# Nanobody variants against a Butyrivibrio Sel1 repeat-containing protein

The target is a Sel1 repeat-containing protein from Butyrivibrio.

Target sequence: MDIQKKQKLLDLIDKAGKGSIEAAEEIAMAYFTGSLEGKKNLVKAKKWASYAAKHGSENAADILKKLS

Starting nanobody, numbered sequentially rather than by an antibody scheme: QVQLVESGGGLVQPGGSLRLSCAASGFTFLLSIVSAMGWFRQAPGQGLEAVAAIKIILGTTYYADSVKGRFTISRDNSKNTLYLQMNSLRAEDTAVYYCAALKRGYGSGSYRVVYWGQGTLVTVSS

Predicted starting complex, target first:
């Protein structure tokens, strides 16, 4: 993962830690699609999607359905 | 920056077919704020009508009653392109067709359009 993607992830994690569900959904999507690491990370995608879905994210709920 | 560019509009006779394309660009994390892609249309002197939509993750489709059985929405993920196959076209399908990216609000049942395309004109006339 290159420096720009790493910095973007750290920024998103910070926003999610401050309560941004949009940031958590964005992280889940990035692991689900493989856009961060060049390869899908379904363990982390499911973890972040579980959090975002509990807080009303439709995309995160759809990720969980797709992975089930 | 996200851009949506429609193509494939034109003049066609009743009963004919057209395939609309919507090329999306500017994709990185921005699509994470998009839940569905859709087509809207506006006929001369009329309001905007939602025509069809597809959810980006599950692929579930929705159609206006006026187009069910005649129009098919699809998406090619490898090309970041949305399609609308329009068959059995009628004069009342004449409109400017807009590609749109949609997001459902957290905890609400309402979708909103977050990005609009420029539109492509479809004219169905003898």
């Amino acid at each position: 993962m290159d420096i720009q993607k790493k910095q973007k992830l750290l920024d998103l994690i910070d926003k999610a830690g401050k309560g941004s569900i949009e940031a958590a959904e964005e992280i889940a999507m990035a692991y689900f699609t493989g856009s961060l690491e060049g390869k899908k990370n379904l363990v982390k995608a499911k973890k972040w999607a579980s959090y975002a879905a509990k807080h009303g994210s439709e995309n995160a709920a759809d990720i969980l359905k797709k992975l089930s | 920056q996200v851009q949506l560019v429609e193509s494939g509009g034109g003049l066609v006779q009743p009963g004919g077919s057209l395939r609309l394309s919507c090329a999306a660009s500017g994709f990185t994390f921005l699509l994470s704020i998009v839940s569905a892609m859709g087509w809207f249309r506006q006929a001369p002197g009329q309001g905007l009508e939602a025509v069809a939509a597809i959810k980006i993750i599950l692929g579930t489709t929705y159609y206006a009653d006026s187009v069910k059985g005649r129009f098919t929405i699809s998406r090619d993920n490898s090309k970041n392109t949305l399609y609308l196959q329009m068959n059995s076209l009628r004069a009342e399908d004449t409109a400017v067709y807009y590609c749109a990216a949609l997001k459902r609000g957290y905890g609400s049942g309402s979708y909103r359009v977050v990005y609009w395309g420029q539109g492509t004109l479809v004219t169905v006339s003898s």

Every structure here is computed, and every outcome comes from comparing predicted interfaces rather than from measurement.

## Candidate 1: Arg32 and Leu57

What happens when the nanobody has arginine in place of Ser32 in CDR1 and leucine in place of Ile57 in CDR2?

Prediction: The candidate ranks far worse than the starting design, which remains the template, the best design so far. In the template, Ser32 rests against target Glu26 and makes a backbone hydrogen bond to target Asn59, while Ile57 nestles among the target's Met29, Phe32, Asn59, Asp62 and Ile63. The candidate has no reliable bound arrangement. Arginine's bulk or leucine's different branching may spoil the fit, but their effects cannot be separated.

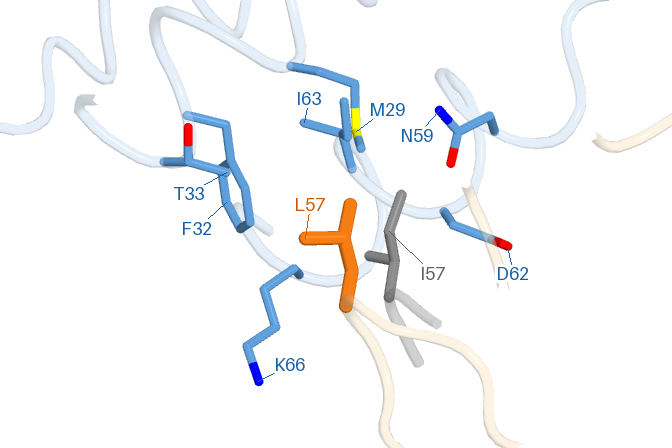
Leucine in place of Ile57 near target Met29, Phe32 and Ile63, with the old side chain gray, the new one orange and target residues blue. Each close-up shows one of several predicted models, with close polar atoms joined by dashes; the text counts only contacts that most of the models share.

## Candidate 2: Val35 and Val56

How does the design fare with valine in place of both Ser35 in CDR1 and Ile56 in CDR2?

Prediction: The modelled interface deteriorates sharply. Ser35 hydrogen-bonds to target Asn59, whereas valine, having no hydroxyl, only leans against it. Ile56 has no consistent target contact, and Val56 merely grazes that same asparagine. Three CDR3 contacts also disappear: Lys103's salt bridge to target Glu25, Arg104's packing against target Glu58 and Tyr106's against target Glu22. The missing hydrogen bond is a plausible cause, though Val56 may contribute.

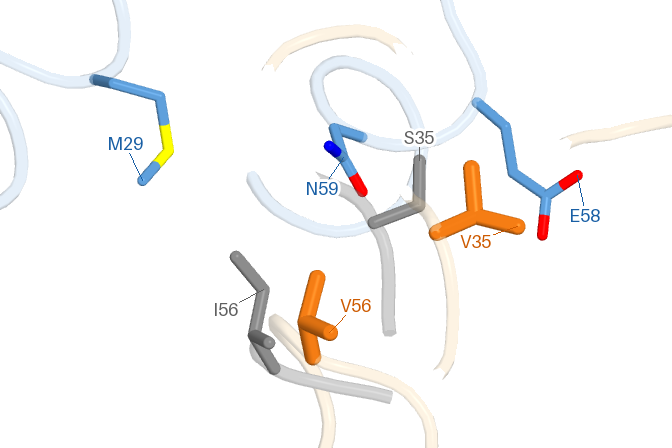
Valine in place of Ser35 and Ile56, near target Met29, Glu58 and Asn59.

## Candidate 3: His35

What does histidine in place of Ser35 do?

Prediction: Predicted affinity falls. Histidine touches target Asn59 but hydrogen-bonds to target Glu25 instead, and the binder's Lys103 loses its salt bridge to that glutamate. One new polar contact apparently fails to repay the loss of the existing ones.

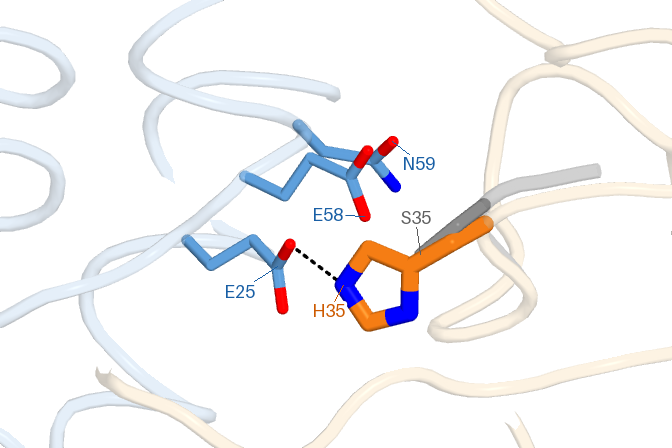
Histidine in place of Ser35, near target Glu25, Glu58 and Asn59.

## Candidate 4: Phe106

How does phenylalanine in place of Tyr106 in CDR3 compare?

Prediction: It ranks about level with the template, which is kept. Tyrosine lies against the target's Glu22, Glu25, Gly56 and Ser57 and hydrogen-bonds to Glu25. Phenylalanine gives up that bond but covers a similar target patch of Ile21, Glu22, Glu25 and Ser57. The backbone bond from the binder's Ser32 to target Asn59 also goes. The ring seems to matter more than its hydroxyl.

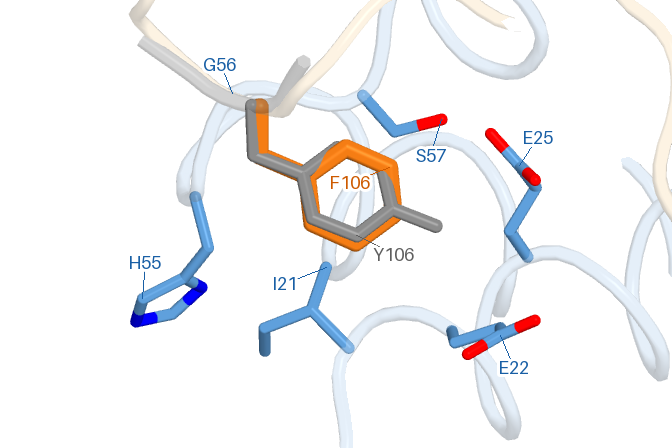
Phenylalanine in place of Tyr106, near target Ile21, Glu22, Glu25 and Ser57.

## Candidate 5: Gln35

What follows from glutamine in place of Ser35?

Prediction: The calculation disfavors it. Glutamine contacts target Asn59 without hydrogen-bonding to it. The binder also loses Lys103's salt bridge to target Glu25 and Arg104's packing against target Glu58. Polarity alone appears insufficient, perhaps because this side chain is too long to position its amide usefully.

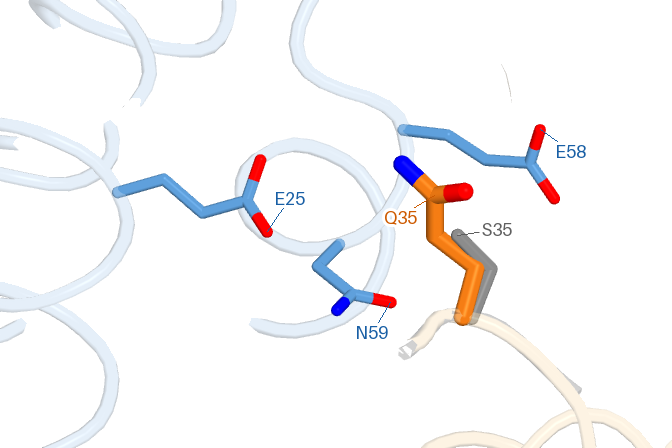
Glutamine in place of Ser35, near target Glu25, Glu58 and Asn59.

## Candidate 6: Ala32 and Thr58

What is the effect of alanine in place of Ser32, with threonine in place of Leu58 in CDR2?

Prediction: The modelled interface improves, and this candidate becomes the template. Ala32 keeps the backbone bond to target Asn59, which needs no particular side chain, and touches target Glu25 as well as Glu26. Leu58 reaches the target's Asp62, Lys65 and Lys66, while Thr58 meets only Asp62. The binder's Tyr111 gains packing against target Glu58. A small polar residue may suit the charged surface around position 58, but neither replacement is tested alone.

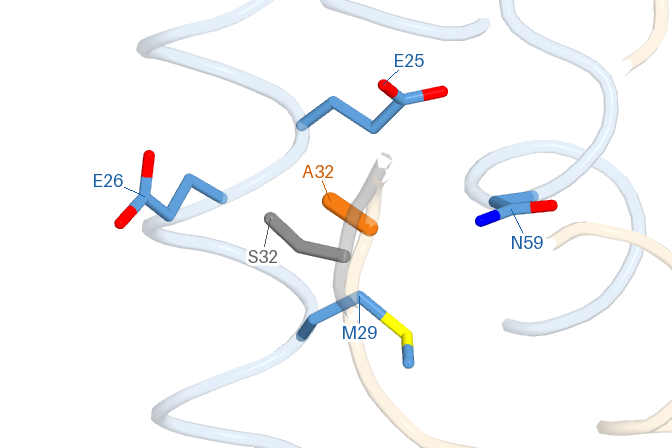
Alanine in place of Ser32, near target Glu25, Glu26 and Asn59.

## Candidate 7: Ser32, Tyr105 and Glu107

What happens with serine in place of Ala32 and, in CDR3, tyrosine in place of Gly105 and glutamate in place of Gly107?

Prediction: The candidate ranks far lower, and its position on the target is uncertain. In the template, both glycines just brush target Gly56. Serine at 32 is already accommodated in the starting design, so suspicion falls on the CDR3 replacements, which may crowd the target's loop or restrict a backbone shape that glycine allows.

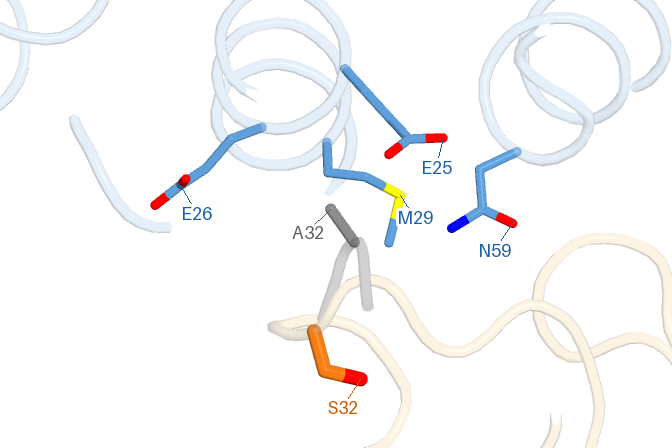
Serine in place of Ala32, overlaid on the template's pose near target Glu25, Glu26 and Asn59.

## Candidate 8: Leu35

How does leucine in place of Ser35 fare?

Prediction: Predicted affinity falls steeply. No dependable complex emerges, so the new contacts are unknown. Leucine cannot reproduce serine's hydrogen bond to target Asn59, and it probably forces nonpolar bulk into a confined polar site.

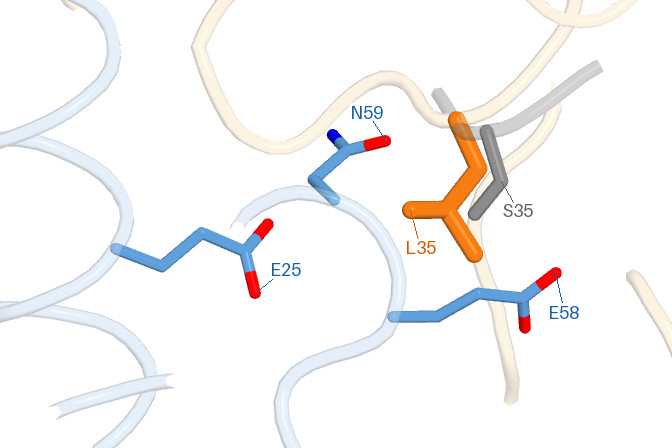
Leucine in place of Ser35, near target Glu25, Glu58 and Asn59.

## Candidate 9: Arg58, Lys106 and Thr107

What comes of arginine in place of Thr58, lysine in place of Tyr106 and threonine in place of Gly107?

Prediction: This combination is strongly disfavored by the calculation, which cannot place it with confidence. The replacements affect Thr58's contact with target Asp62, Tyr106's broad footprint around target Glu25 and Gly107's light touch on target Gly56. Losing the ring could be costly, but any of the three may be responsible.

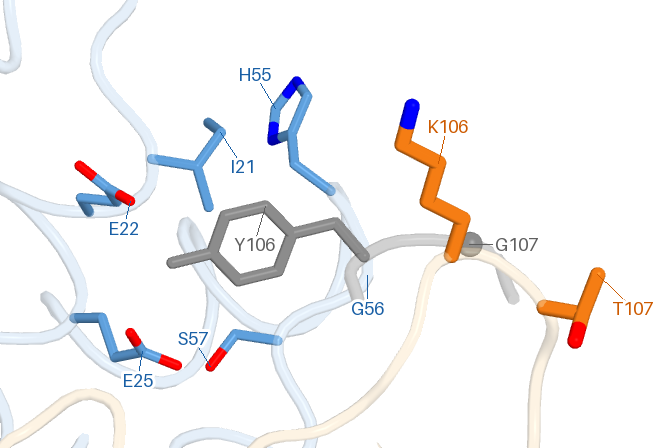
Lysine in place of Tyr106 and threonine in place of Gly107, overlaid on the template's pose near target Glu22, Glu25 and Gly56.

## Candidate 10: Arg106

What does arginine in place of Tyr106 do?

Prediction: The design ranks far worse, with no trustworthy binding geometry. Tyrosine's neighbors include target Glu22 and Glu25, yet a complementary positive charge does not substitute for it. Since phenylalanine is tolerated, the likely requirement is an aromatic ring lying between the target's helix and its loop at Gly56 and Ser57.

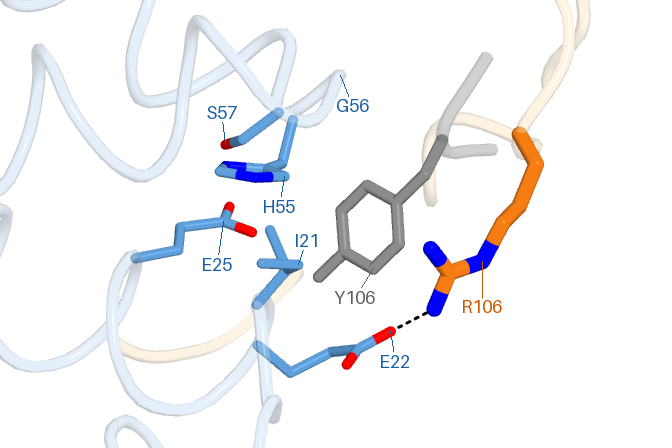
Arginine in place of Tyr106, near target Glu22, Glu25, Gly56 and Ser57.

## Candidate 11: Tyr35 and Pro107

How does the design respond to tyrosine in place of Ser35 and proline in place of Gly107?

Prediction: It ranks much lower, and its docking is unresolved. Tyrosine may be too large for the spot where serine bonds to target Asn59, while proline may distort CDR3 beside target Gly56. Either could account for the result.

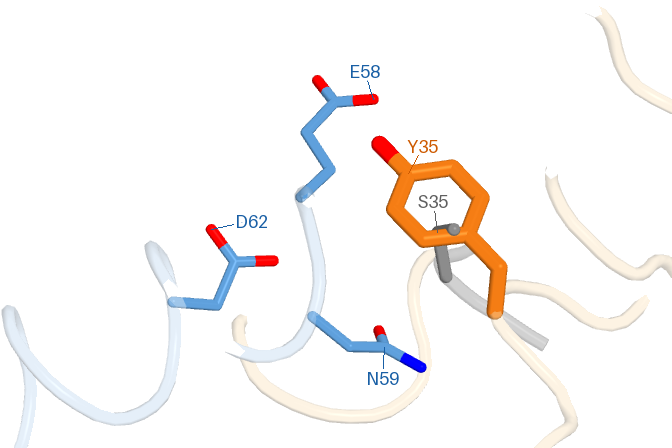
Tyrosine in place of Ser35, near target Glu58, Asn59 and Asp62.

## Candidate 12: Thr35 and Tyr104

What about threonine in place of Ser35, with tyrosine in place of Arg104 in CDR3?

Prediction: The modelled interface deteriorates greatly. Threonine preserves the hydrogen bond to target Asn59 and adds packing there. Tyr104 still lies against target Glu58 but, being uncharged, cannot form arginine's salt bridge. Elsewhere in the binder, Ala32 gains contact with target Met29, and Tyr111 loses its packing against target Glu58. The lost salt bridge is the likeliest explanation, although threonine's branching could also matter.

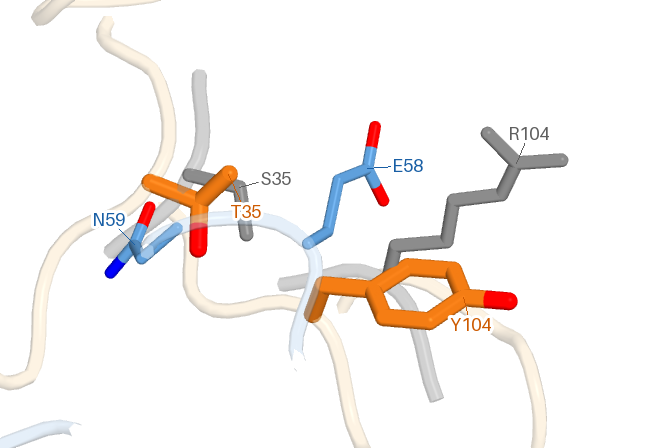
Threonine in place of Ser35 and tyrosine in place of Arg104, near target Glu58 and Asn59.

## Candidate 13: Ser31

What follows from serine in place of Leu31 in CDR1?

Prediction: Predicted affinity rises, and Ser31 joins Ala32 and Thr58 in the template. Both leucine and serine only skim the target's Met29 and Asn59, so direct contacts do not explain the gain. The binder's Ser35 switches its hydrogen bond from target Asn59 to Glu58, which may reflect a small adjustment of CDR1.

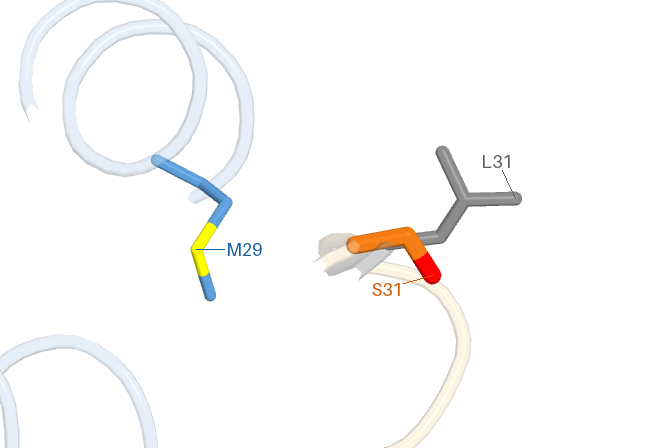
Serine in place of Leu31, near target Met29.

## Candidate 14: Phe30, Ser32 and Leu58

What is the effect of phenylalanine in place of Leu30 in CDR1, serine in place of Ala32 and leucine in place of Thr58?

Prediction: The candidate ranks worse. Phe30 meets target Thr33 as leucine does, and Ser32 keeps alanine's contacts with target Glu25 and Glu26. Leu58 extends beyond target Asp62 to Lys65 and Lys66, so wider contact does not guarantee a better rank. Reversing candidate 6's replacements may explain the decline, but an effect of Phe30 cannot be excluded.

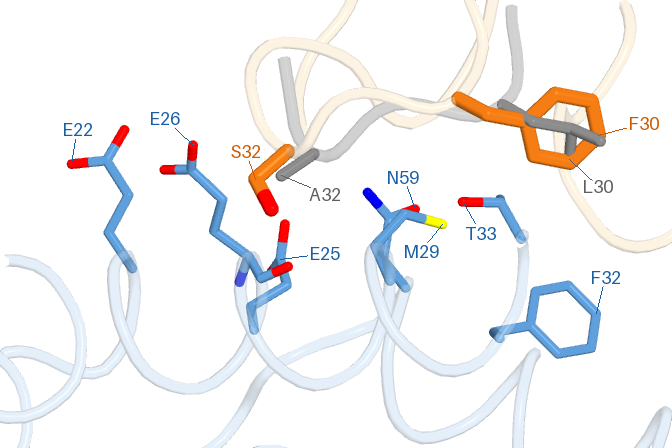
Serine in place of Ala32 and phenylalanine in place of Leu30, near target Glu25, Glu26 and Thr33.

## Candidate 15: His34, Glu57 and Tyr58

What happens with histidine in place of Val34 in CDR1, glutamate in place of Ile57 and tyrosine in place of Thr58?

Prediction: Predicted affinity falls sharply, and no convincing complex is found. In the template, Val34 makes a backbone bond to target Asn59, Thr58 touches target Asp62, and Ile57 covers the target's hydrophobic Met29, Phe32 and Ile63. Glutamate would put a charge on that patch, next to the like-charged Asp62. This is a plausible penalty, though the two new rings may also interfere.

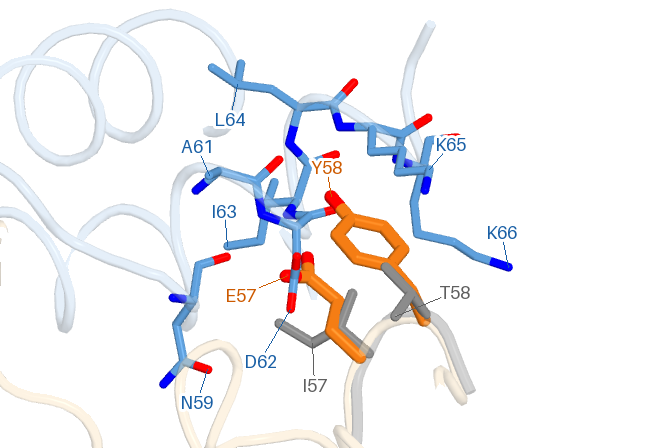
Glutamate in place of Ile57 and tyrosine in place of Thr58, overlaid on the template's pose near target Asp62, Ile63 and Lys66.

## Candidate 16: Ser32, Ile34 and Asn35

How does the design fare with serine in place of Ala32, isoleucine in place of Val34 and asparagine in place of Ser35?

Prediction: The calculation favors this candidate, and it becomes the template. Ser32 retains the contacts with target Glu25 and Glu26, and Ile34 retains the backbone bond to target Asn59. Whereas Ser35 bonds only to target Glu58, Asn35 bonds to both Glu58 and Asn59 and rests against the latter. The binder gives up Leu30's contact with target Thr33 and Lys55's salt bridge to target Glu58. Asparagine's short amide, both donor and acceptor, may suit this site, but its contribution is not isolated.

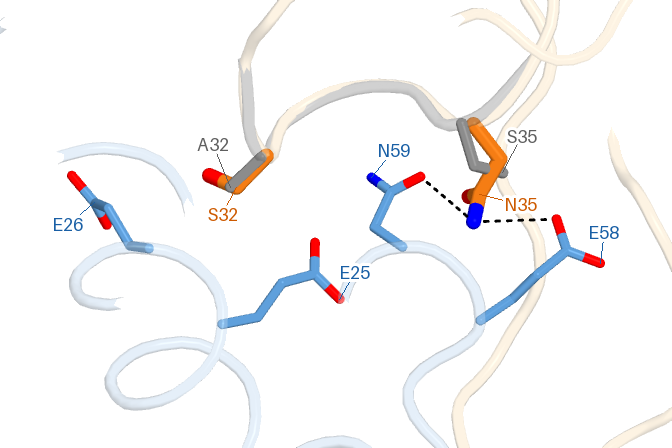
Serine in place of Ala32 and asparagine in place of Ser35, near target Glu25, Glu26, Glu58 and Asn59.

## The resulting design and what the target wants

Candidate 16 is the best overall and ranks far better than the start, from which it differs by Ser31, Ile34, Asn35 and Thr58.

Final sequence: QVQLVESGGGLVQPGGSLRLSCAASGFTFLSSIINAMGWFRQAPGQGLEAVAAIKIITGTTYYADSVKGRFTISRDNSKNTLYLQMNSLRAEDTAVYYCAALKRGYGSGSYRVVYWGQGTLVTVSS

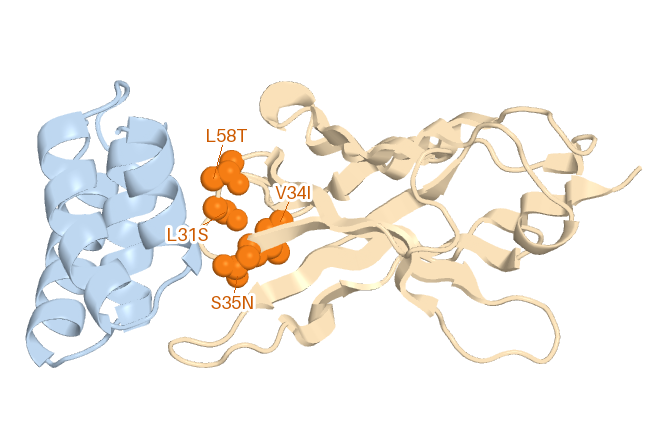
The whole final complex, with the target pale blue, the binder pale orange and side chains that differ from the start as orange spheres.

The predictions favor a binder that surrounds the target's Glu58 and Asn59 with polar partners. These are the backbone at position 34, a compact hydrogen-bonding side chain such as asparagine or serine at 35, and Arg104 and Tyr111 in CDR3. Binder lysines 55 and 103 add salt bridges to target Asp62 and Glu25 respectively, although Lys55 also sits near the like-charged target Lys65.

For packing, the favored designs keep Ile57 on the target's Met29, Phe32 and Ile63, and an aromatic ring at 106 beside the target's Ile21, Glu22 and Glu25. They have small residues at 31, 32 and 58, and glycines at 105 and 107, the latter hydrogen-bonded backbone to backbone with target Gly56 in the final model.

The predictions disfavor leucine, histidine or glutamine at 35 and arginine at 106, each tested alone. Replacing Ile57, Arg104 or the glycines flanking Tyr106 also looks risky, though that evidence comes only from combined replacements.